# Side-chain replacements in a nanobody against ribosomal protein L6

How does a binder grip a surface where greasy and charged groups sit side by side? It has to cover the hydrocarbon closely, yet leave each charge with either water or a partner. That is the problem at this largely helical site on 50S ribosomal protein L6 from Candidatus Brocadiales.

Here is the target: MNKFIDPKLYGLPPSTKLTQASTNQFEIIIQRKSRIIMKDGEGILAKANKIKHHVPGAKVSLKTSAPVCSKTKVFLEGYGIRVSVHC

And here is the starting nanobody: EVQLVESGGGLVQPGGSLRLSCAASGFVSSIVGTGWFRQAPGQEREFVALIVIRFDTTDYEDSAKGRFTISRDNAKNTVYLQMNSLKPEDTGVYFCAAFTLDGRPVKLDEYWGQGTQVTVSS

Backbone model:
């Protein structure tokens, strides 16, 4: 498992669970039971854009234990944020 | 603007198979995902299957897993739903939906077909 990194380095809220798989590859981690809905997707996209501002060319993904609403998955992946669901 | 035409519905016996097609036209380059939804009489439209184009990822509602396969043919701008091991509870009108991204403000637009009837009955 990749180590958590300090989200404040990328202008993100301190509560953000962020890992770095490589120089240009980041994962936003959300571990919860409740479904990821469109409002959450908008927030995740905003966070991904802040990371890309600090690291141009960064690839950002969402790794979550939650179910993801189908529209939210289309939204995130349409903007290039891969969605991975782990049980 | 995106237009969607579904086809391939029909009457089939339990255990049978159908392949639904959703042909897209218009501004198809804006489509980021395509899905299938179904509606039985007196019920709300429910999610069945989704394919997201960027990563070629798929998602299915629980009862469809292992029985249904969503796929796409980029050359024809067509998405398919292969439905196997059909059950009477799969009966309903199947709608294709295409999702497009709007650059400003950021939002997901939806376009829907008129639906194709699937009836699973002895």
């Amino acid at each position: 498992m990749n180590k958590f990194i300090d989200p404040k380095l990328y202008g993100l809220p301190p509560s953000t669970k962020l890992t770095q798989a490589s120089t240009n590859q980041f994962e936003i981690i959300i571990q919860r039971k409740s479904r990821i809905i469109m409002k959450d997707g908008e927030g995740i996209l905003a966070k991904a854009n802040k990371i890309k501002h600090h690291v141009p060319g960064a690839k950002v993904s969402l790794k979550t234990s939650a179910p993801v609403c189908s529209k939210t998955k289309v939204f995130l992946e349409g903007y290039g944020i891969r969605v991975s669901v782990h049980c | 603007e995106v237009q969607l035409v579904e086809s391939g519905g029909g009457l089939v016996q339990p255990g049978g198979s159908l392949r639904l097609s959703c042909a897209a036209s218009g501004f198809v380059s804006s489509i980021v995902g395509t899905g299938w939804f179904r509606q039985a009489p007196g019920q709300e439209r429910e999610f069945v299957a989704l394919i997201v184009i960027r990563f070629d990822t798929t998602d299915y509602e629980d009862s469809a897993k292992g029985r249904f396969t969503i796929s796409r043919d980029n050359a024809k701008n067509t998405v398919y739903l292969q439905m196997n091991s059909l059950k009477p509870e799969d009966t309903g009108v199947y709608f294709c939906a295409a999702f497009t991204l709007d650059g400003r403000p950021v939002k997901l637009d939806e376009y829907w077909g008129q639906g194709t009837q699937v009836t699973v009955s002895s």

Every structure we discuss is a computer model, and every effect on binding is predicted from such models, not measured. Residues are numbered sequentially along each chain, with no antibody numbering scheme.

The site runs mainly from target S70 to R82, along a helix and into the loop beyond it. All three of the nanobody's binding loops, the CDRs, reach this stretch, as does its framework residue F47. Each mutant is made from the running best and compared with it.

1. We begin with E110D in CDR3, which is predicted to leave binding about the same. The glutamate lies against target K71 and forms a salt bridge with it. Aspartate, one carbon shorter, gives up the packing but keeps the charge pair, which suggests that the extra reach matters little. The starting design remains the running best.

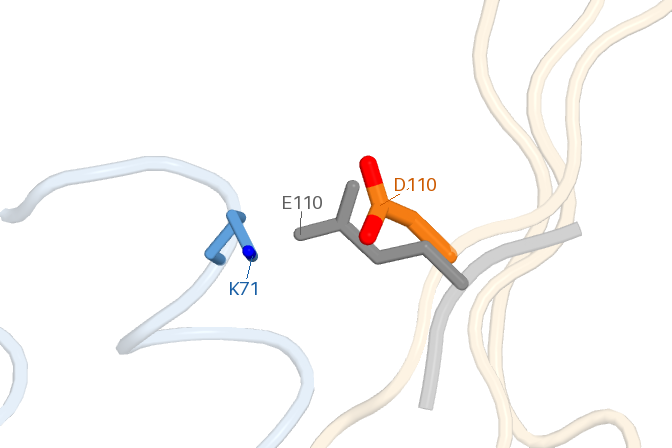
Binder replacement E110D, with the old side chain in gray, the new one in orange and target K71 in blue. Throughout, dashed lines are the polar contacts of just the one model drawn; the discussion ignores those that don't recur across predictions.

2. G33A, in CDR1, is expected to hurt. The glycine only grazes target V74, and with alanine there the nanobody cannot be placed reliably. There may be no room for a methyl group, or the loop may need glycine's backbone freedom; the contacts do not decide. We keep glycine.

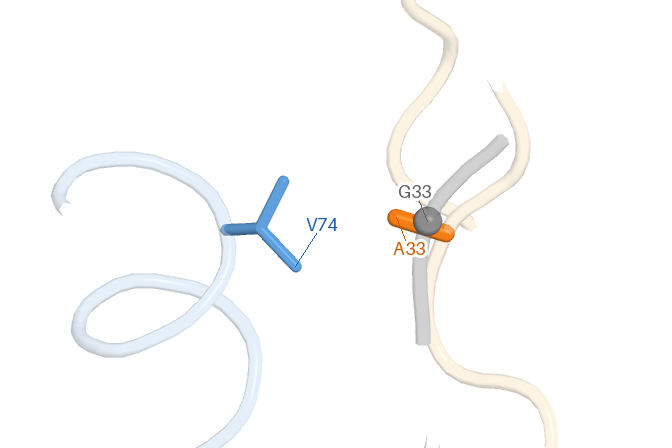
Binder replacement G33A, shown with target V74.

3. Next door, V32Y gives a far poorer predicted binder. Valine rests on target G78, where the lack of a side chain lets a small hydrophobic group approach the helix closely. The mutant has no dependable modelled position, plausibly because a long, rigid phenol is too much for that space. Valine stays.

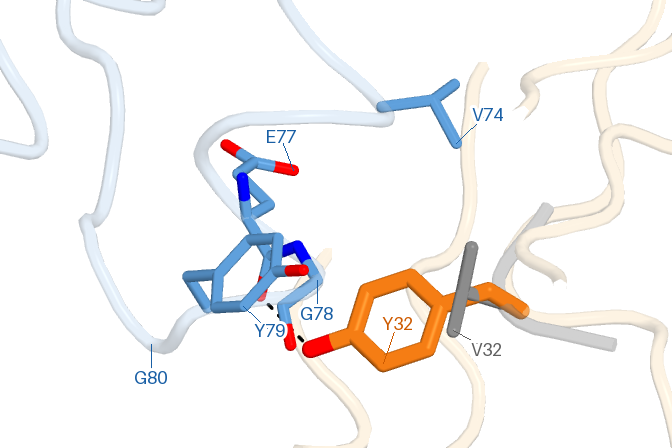
Binder replacement V32Y, with target V74, E77, G78, Y79 and G80.

4. In CDR2, L50F is predicted to weaken binding sharply. Leucine sits against target S70 and V74, whereas phenylalanine leaves the arrangement of the complex uncertain. Both side chains are hydrophobic, so the likely difficulty is shape: a broad, flat ring in place of a compact branch. We retain leucine.

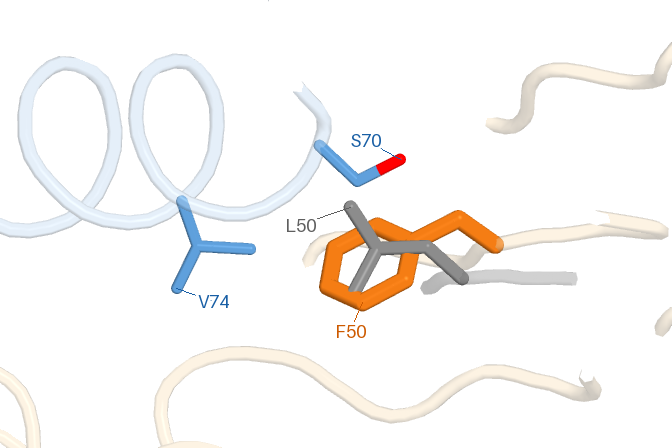
Binder replacement L50F, with target S70 and V74.

5. F55K, also in CDR2, is expected to hurt badly. The phenylalanine spreads across target E77, G80, I81 and R82, where the helix gives way to a loop. With lysine, no convincing complex emerges. A thin, flexible chain ending in a charge probably cannot supply the ring's broad face, so phenylalanine remains.

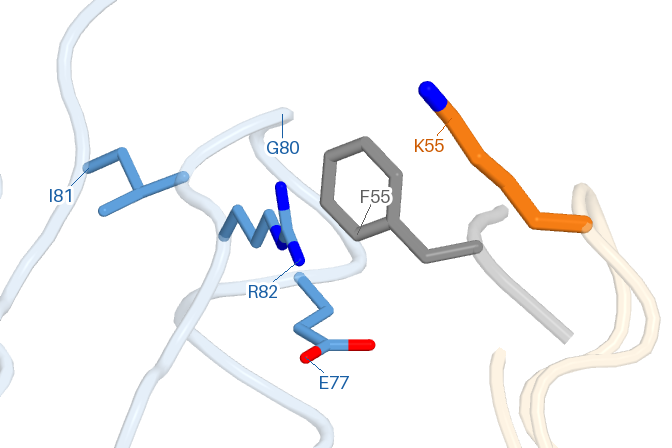
Binder replacement F55K, with target E77, G80, I81 and R82.

6. T57S, further along CDR2, is predicted to strengthen binding. Threonine and serine both hydrogen-bond to target E77, so the polar link survives the loss of a methyl group. Nearby, binder L50 now reaches target K73, and binder R54 leans on target E77. The smaller residue may let the loop settle closer. This mutant becomes the running best.

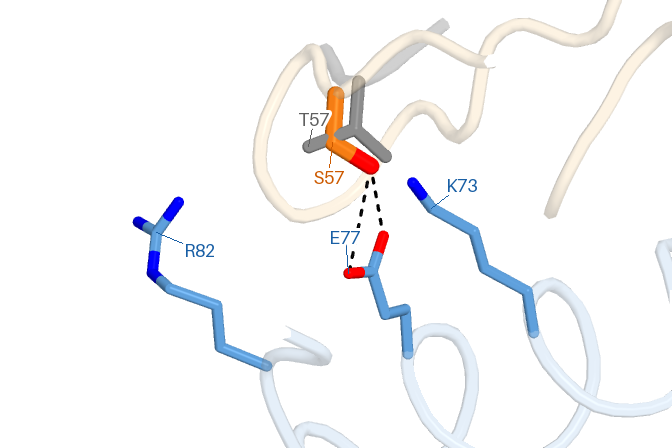
Binder replacement T57S, with target K73, E77 and R82.

7. With V52N in CDR2, we get a poorer predicted binder. Asparagine keeps valine's contacts with target V74 and E77 and adds a hydrogen bond to the V74 backbone, while binder R104 gains a backbone hydrogen bond to target Y79. But binder L50 comes away from target S70 and K73, and binder F99 from target V74. The new bonds apparently do not repay the lost packing, and we keep valine.

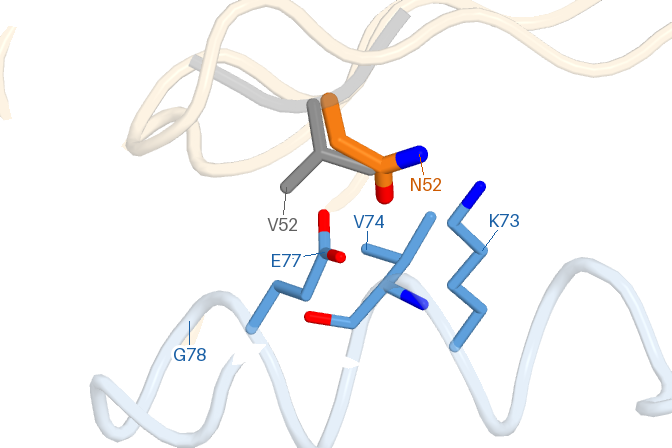
Binder replacement V52N, with target K73, V74, E77 and G78.

8. L101N, in CDR3, is predicted to weaken binding. Leucine covers target G78 and Y79; asparagine, similar in size but polar, merely brushes Y79. Binder R104 again picks up a backbone hydrogen bond to that tyrosine, but this end of the helix seems to prefer a hydrocarbon cover. Leucine stays.

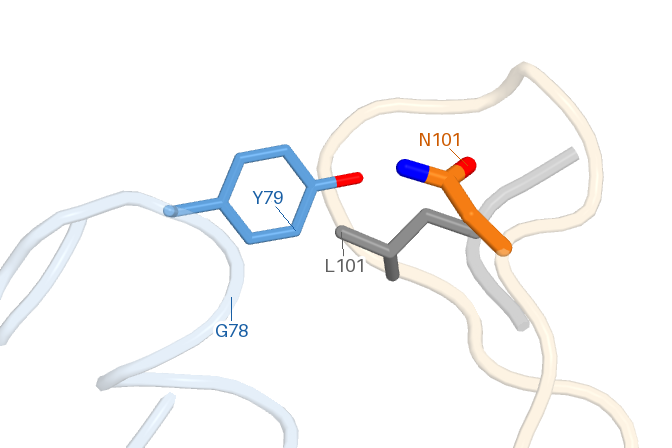
Binder replacement L101N, with target G78 and Y79.

9. The CDR2 pair F55E/D59Y is expected to hurt severely. Beforehand, binder F55 lies over target E77, G80, I81 and R82, and binder D59 hardly reaches target K73. Afterward, the model is too uncertain to assign contacts. Trading the ring for an acid near target E77 is a plausible cause, but we cannot separate it from the effect of D59Y. Neither replacement is kept.

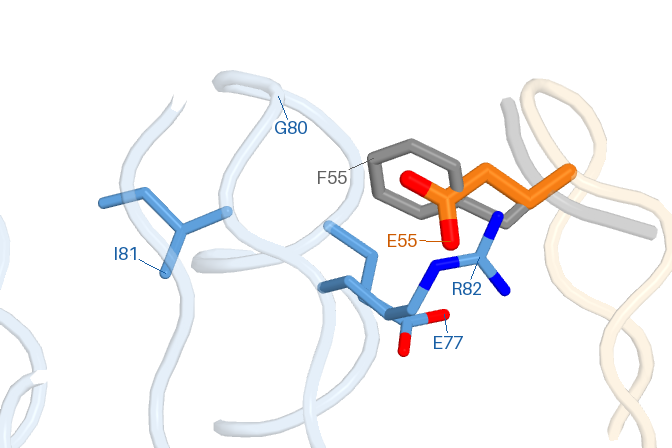
Binder replacement F55E, with the mutant laid onto the earlier design's pose and target E77, G80, I81 and R82 drawn.

10. S57H makes a poorer predicted binder. Histidine preserves the hydrogen bond to target E77 and also presses against target K73, E77 and R82. Meanwhile, binder L50 loses target K73 and binder R54 loses target E77, the very contacts that come with serine. A larger residue may win contacts for itself while propping its neighbours away. We stay with serine.

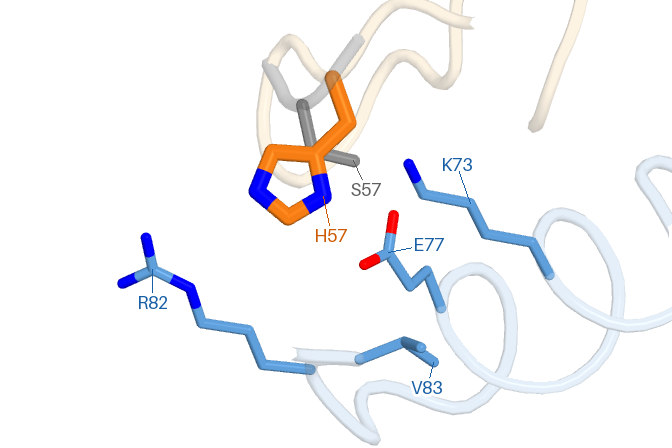
Binder replacement S57H, with target K73, E77, R82 and V83.

11. F99V, in CDR3, is predicted to weaken binding greatly. The phenylalanine ring meets target V74 in the middle of the site, and the valine mutant finds no well-defined fit. Valine is hydrophobic too, but is probably too short to fill the same space. The ring is retained.

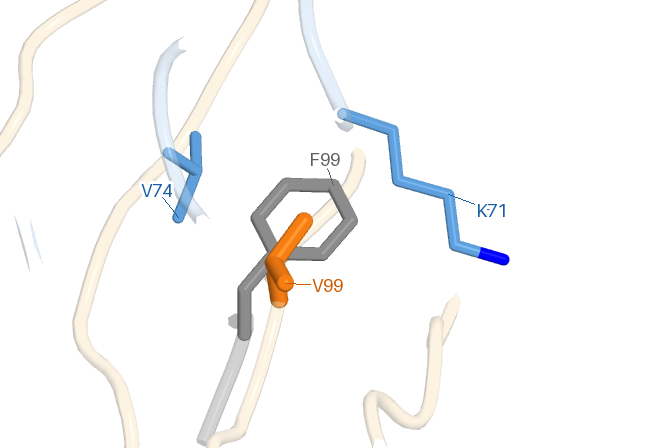
Binder replacement F99V, with target K71 and V74.

12. G103R, in the same loop, is expected to help. Neither glycine nor arginine makes a lasting contact with the target here. Instead, binder L101 gains target F75 and binder D102 forms a backbone hydrogen bond to target Y79, although binder V52 loses target E77. The benefit looks indirect, perhaps because replacing a flexible glycine favors a useful loop shape. R103 joins the running best.

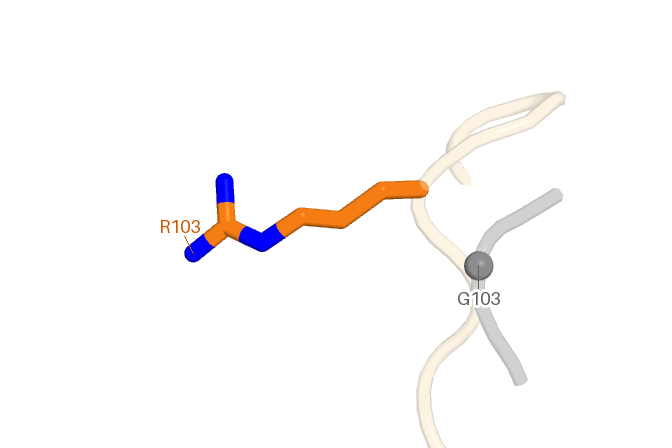
Binder replacement G103R, with no target residue near enough to be drawn.

13. Back in CDR2, L50W yields a much poorer predicted binder. Leucine fits against target S70 and V74, but with tryptophan there is no trustworthy placement to inspect. Taken with the phenylalanine result, this suggests a space that accommodates rings badly. Leucine holds its place.

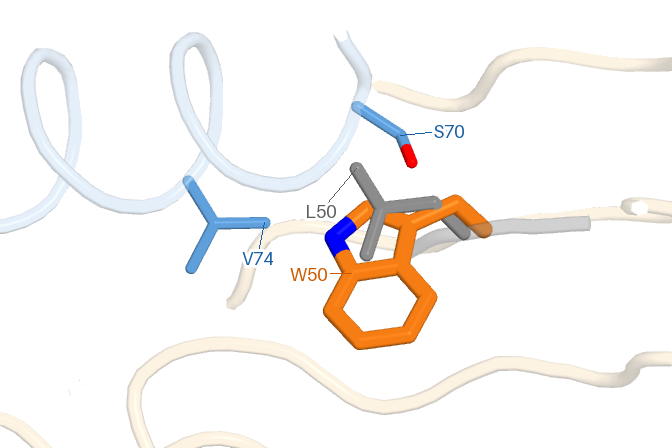
Binder replacement L50W, with target S70 and V74.

14. L108E, in CDR3, is expected to hurt a great deal. Leucine lies against target K71 and F75, while glutamate makes no steady contact, even with that lysine. The interface rearranges: binder R103 and D109 form salt bridges with target E42 and K71, respectively, and binder V32 reaches target V74. In exchange, binder F99 leaves target K71, and the backbone hydrogen bonds from binder T58 to target K73 and binder D102 to target Y79 disappear. The new charge pairs seem a poor trade, so we keep leucine.

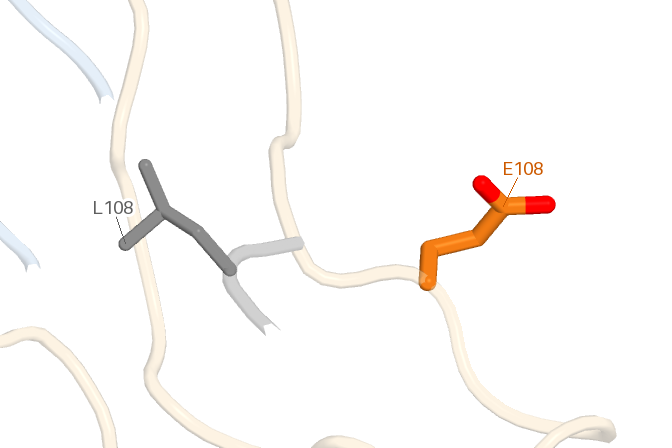
Binder replacement L108E, with the old binder laid onto the new pose and no target residue close enough to be drawn.

15. R54A/P105L, spanning CDR2 and CDR3, is predicted to strengthen binding. Alanine touches target E77 as arginine does, and neither proline nor leucine at 105 holds a target contact. Binder R103 now rests on target Y79, binder L108 gains target M38 while losing F75, and binder D102 gives up its backbone bond to target Y79. Removing an arginine that sits near target K59 in the starting design might ease repulsion, or removing proline might relax CDR3. We cannot assign the credit, and both go into the running best.

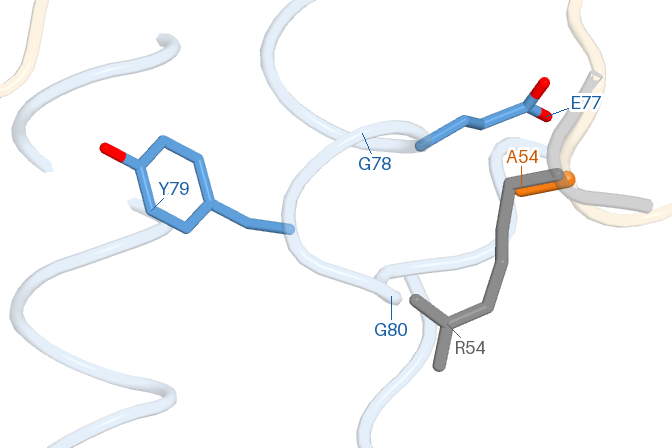
Binder replacement R54A, with target E77, G78, Y79 and G80.

16. L108R is predicted to weaken binding by a wide margin. Leucine now contacts target M38, K71 and V74; arginine keeps M38 and reaches F75, but leaves K71 and V74. Binder L101 and V106 both lose target F75, and binder T58 loses its backbone hydrogen bond to target K73. With either charge faring badly, this position appears to need a nonpolar side chain. Leucine remains.

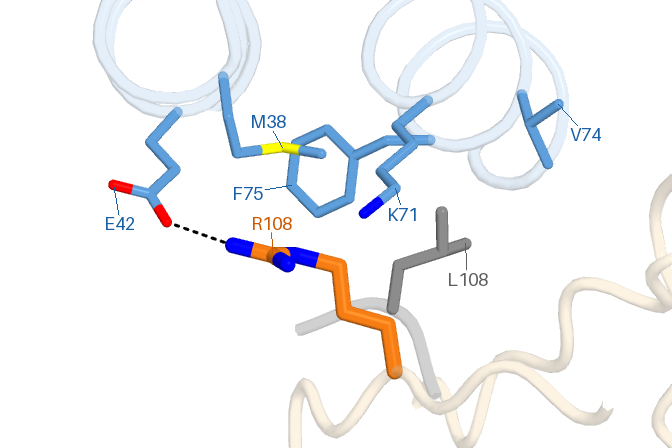
Binder replacement L108R, with target M38, E42, K71, V74 and F75.

17. The L50Y mutant is a far poorer predicted binder. Tyrosine touches target S70, K73 and V74, just as leucine does. Around it, binder V52 regains target E77, but binder A54 loses that residue and the backbone bond from binder T58 to target K73 breaks. These shifts hardly explain so large a penalty, though a poorly fitting ring would account for all three aromatic results here. We keep leucine.

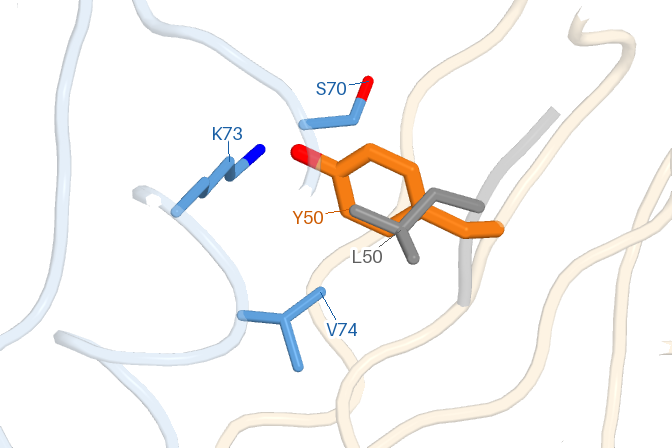
Binder replacement L50Y, with target S70, K73 and V74.

18. In CDR1, V32I is expected to help. Valine contacts target G78, whereas isoleucine, one carbon larger, meets target V74. Binder R103 also stops resting on target Y79. A modest aliphatic extension seems to reach the hydrophobic centre of the site without tyrosine's bulk. This mutant becomes the running best.

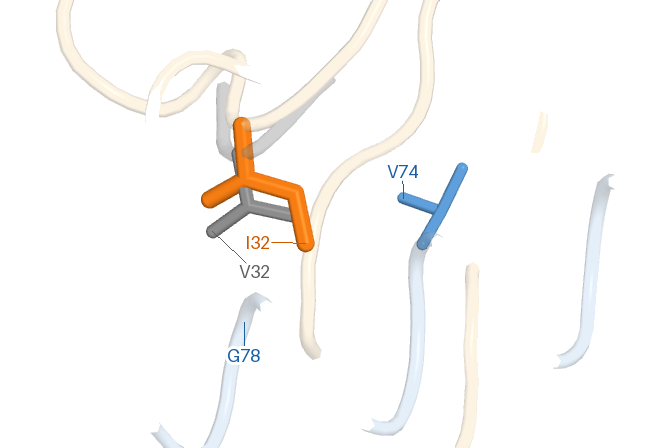
Binder replacement V32I, with target V74 and G78.

The best design in the series carries V32I/R54A/T57S/G103R/P105L. It is a far better predicted binder than the start, and its interface is modelled with confidence.

Its sequence is: EVQLVESGGGLVQPGGSLRLSCAASGFVSSIIGTGWFRQAPGQEREFVALIVIAFDSTDYEDSAKGRFTISRDNAKNTVYLQMNSLKPEDTGVYFCAAFTLDRRLVKLDEYWGQGTQVTVSS

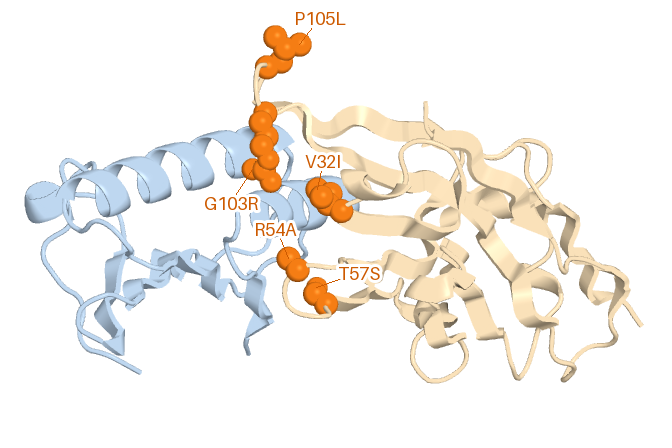
The whole final complex, with the target in pale blue, the binder in pale orange and the side chains that differ from the start as orange spheres.

So what does this target want from a binder? The predictions favor a closely fitted hydrophobic cluster around target V74, built from binder I32, L50, V52, F99 and L108. Branched aliphatic side chains suit positions 32, 50, 52 and 108, while 99 does much better with phenylalanine than with valine. Beside this cluster, they favor a ring at binder 55 over the target's helix end and loop, and leucine at binder 101 over target G78 and Y79.

For the target's charges, the models prefer a small hydrogen-bonding residue at binder 57, where serine ends up linking target K73 and E77, and accept either acid at binder 110 opposite target K71. They also favor arginine at binder 103, which in the final complex hydrogen-bonds to the backbone of target G78, and binder A54 and L105 as a pair.

On the binder, the predictions argue against aromatic rings at 50, tyrosine at 32, alanine at 33, histidine at 57, asparagine at 52 or 101, and charge at 55 or 108. At this site, an added hydrogen bond or salt bridge is not expected to make up for disturbing the hydrophobic fit.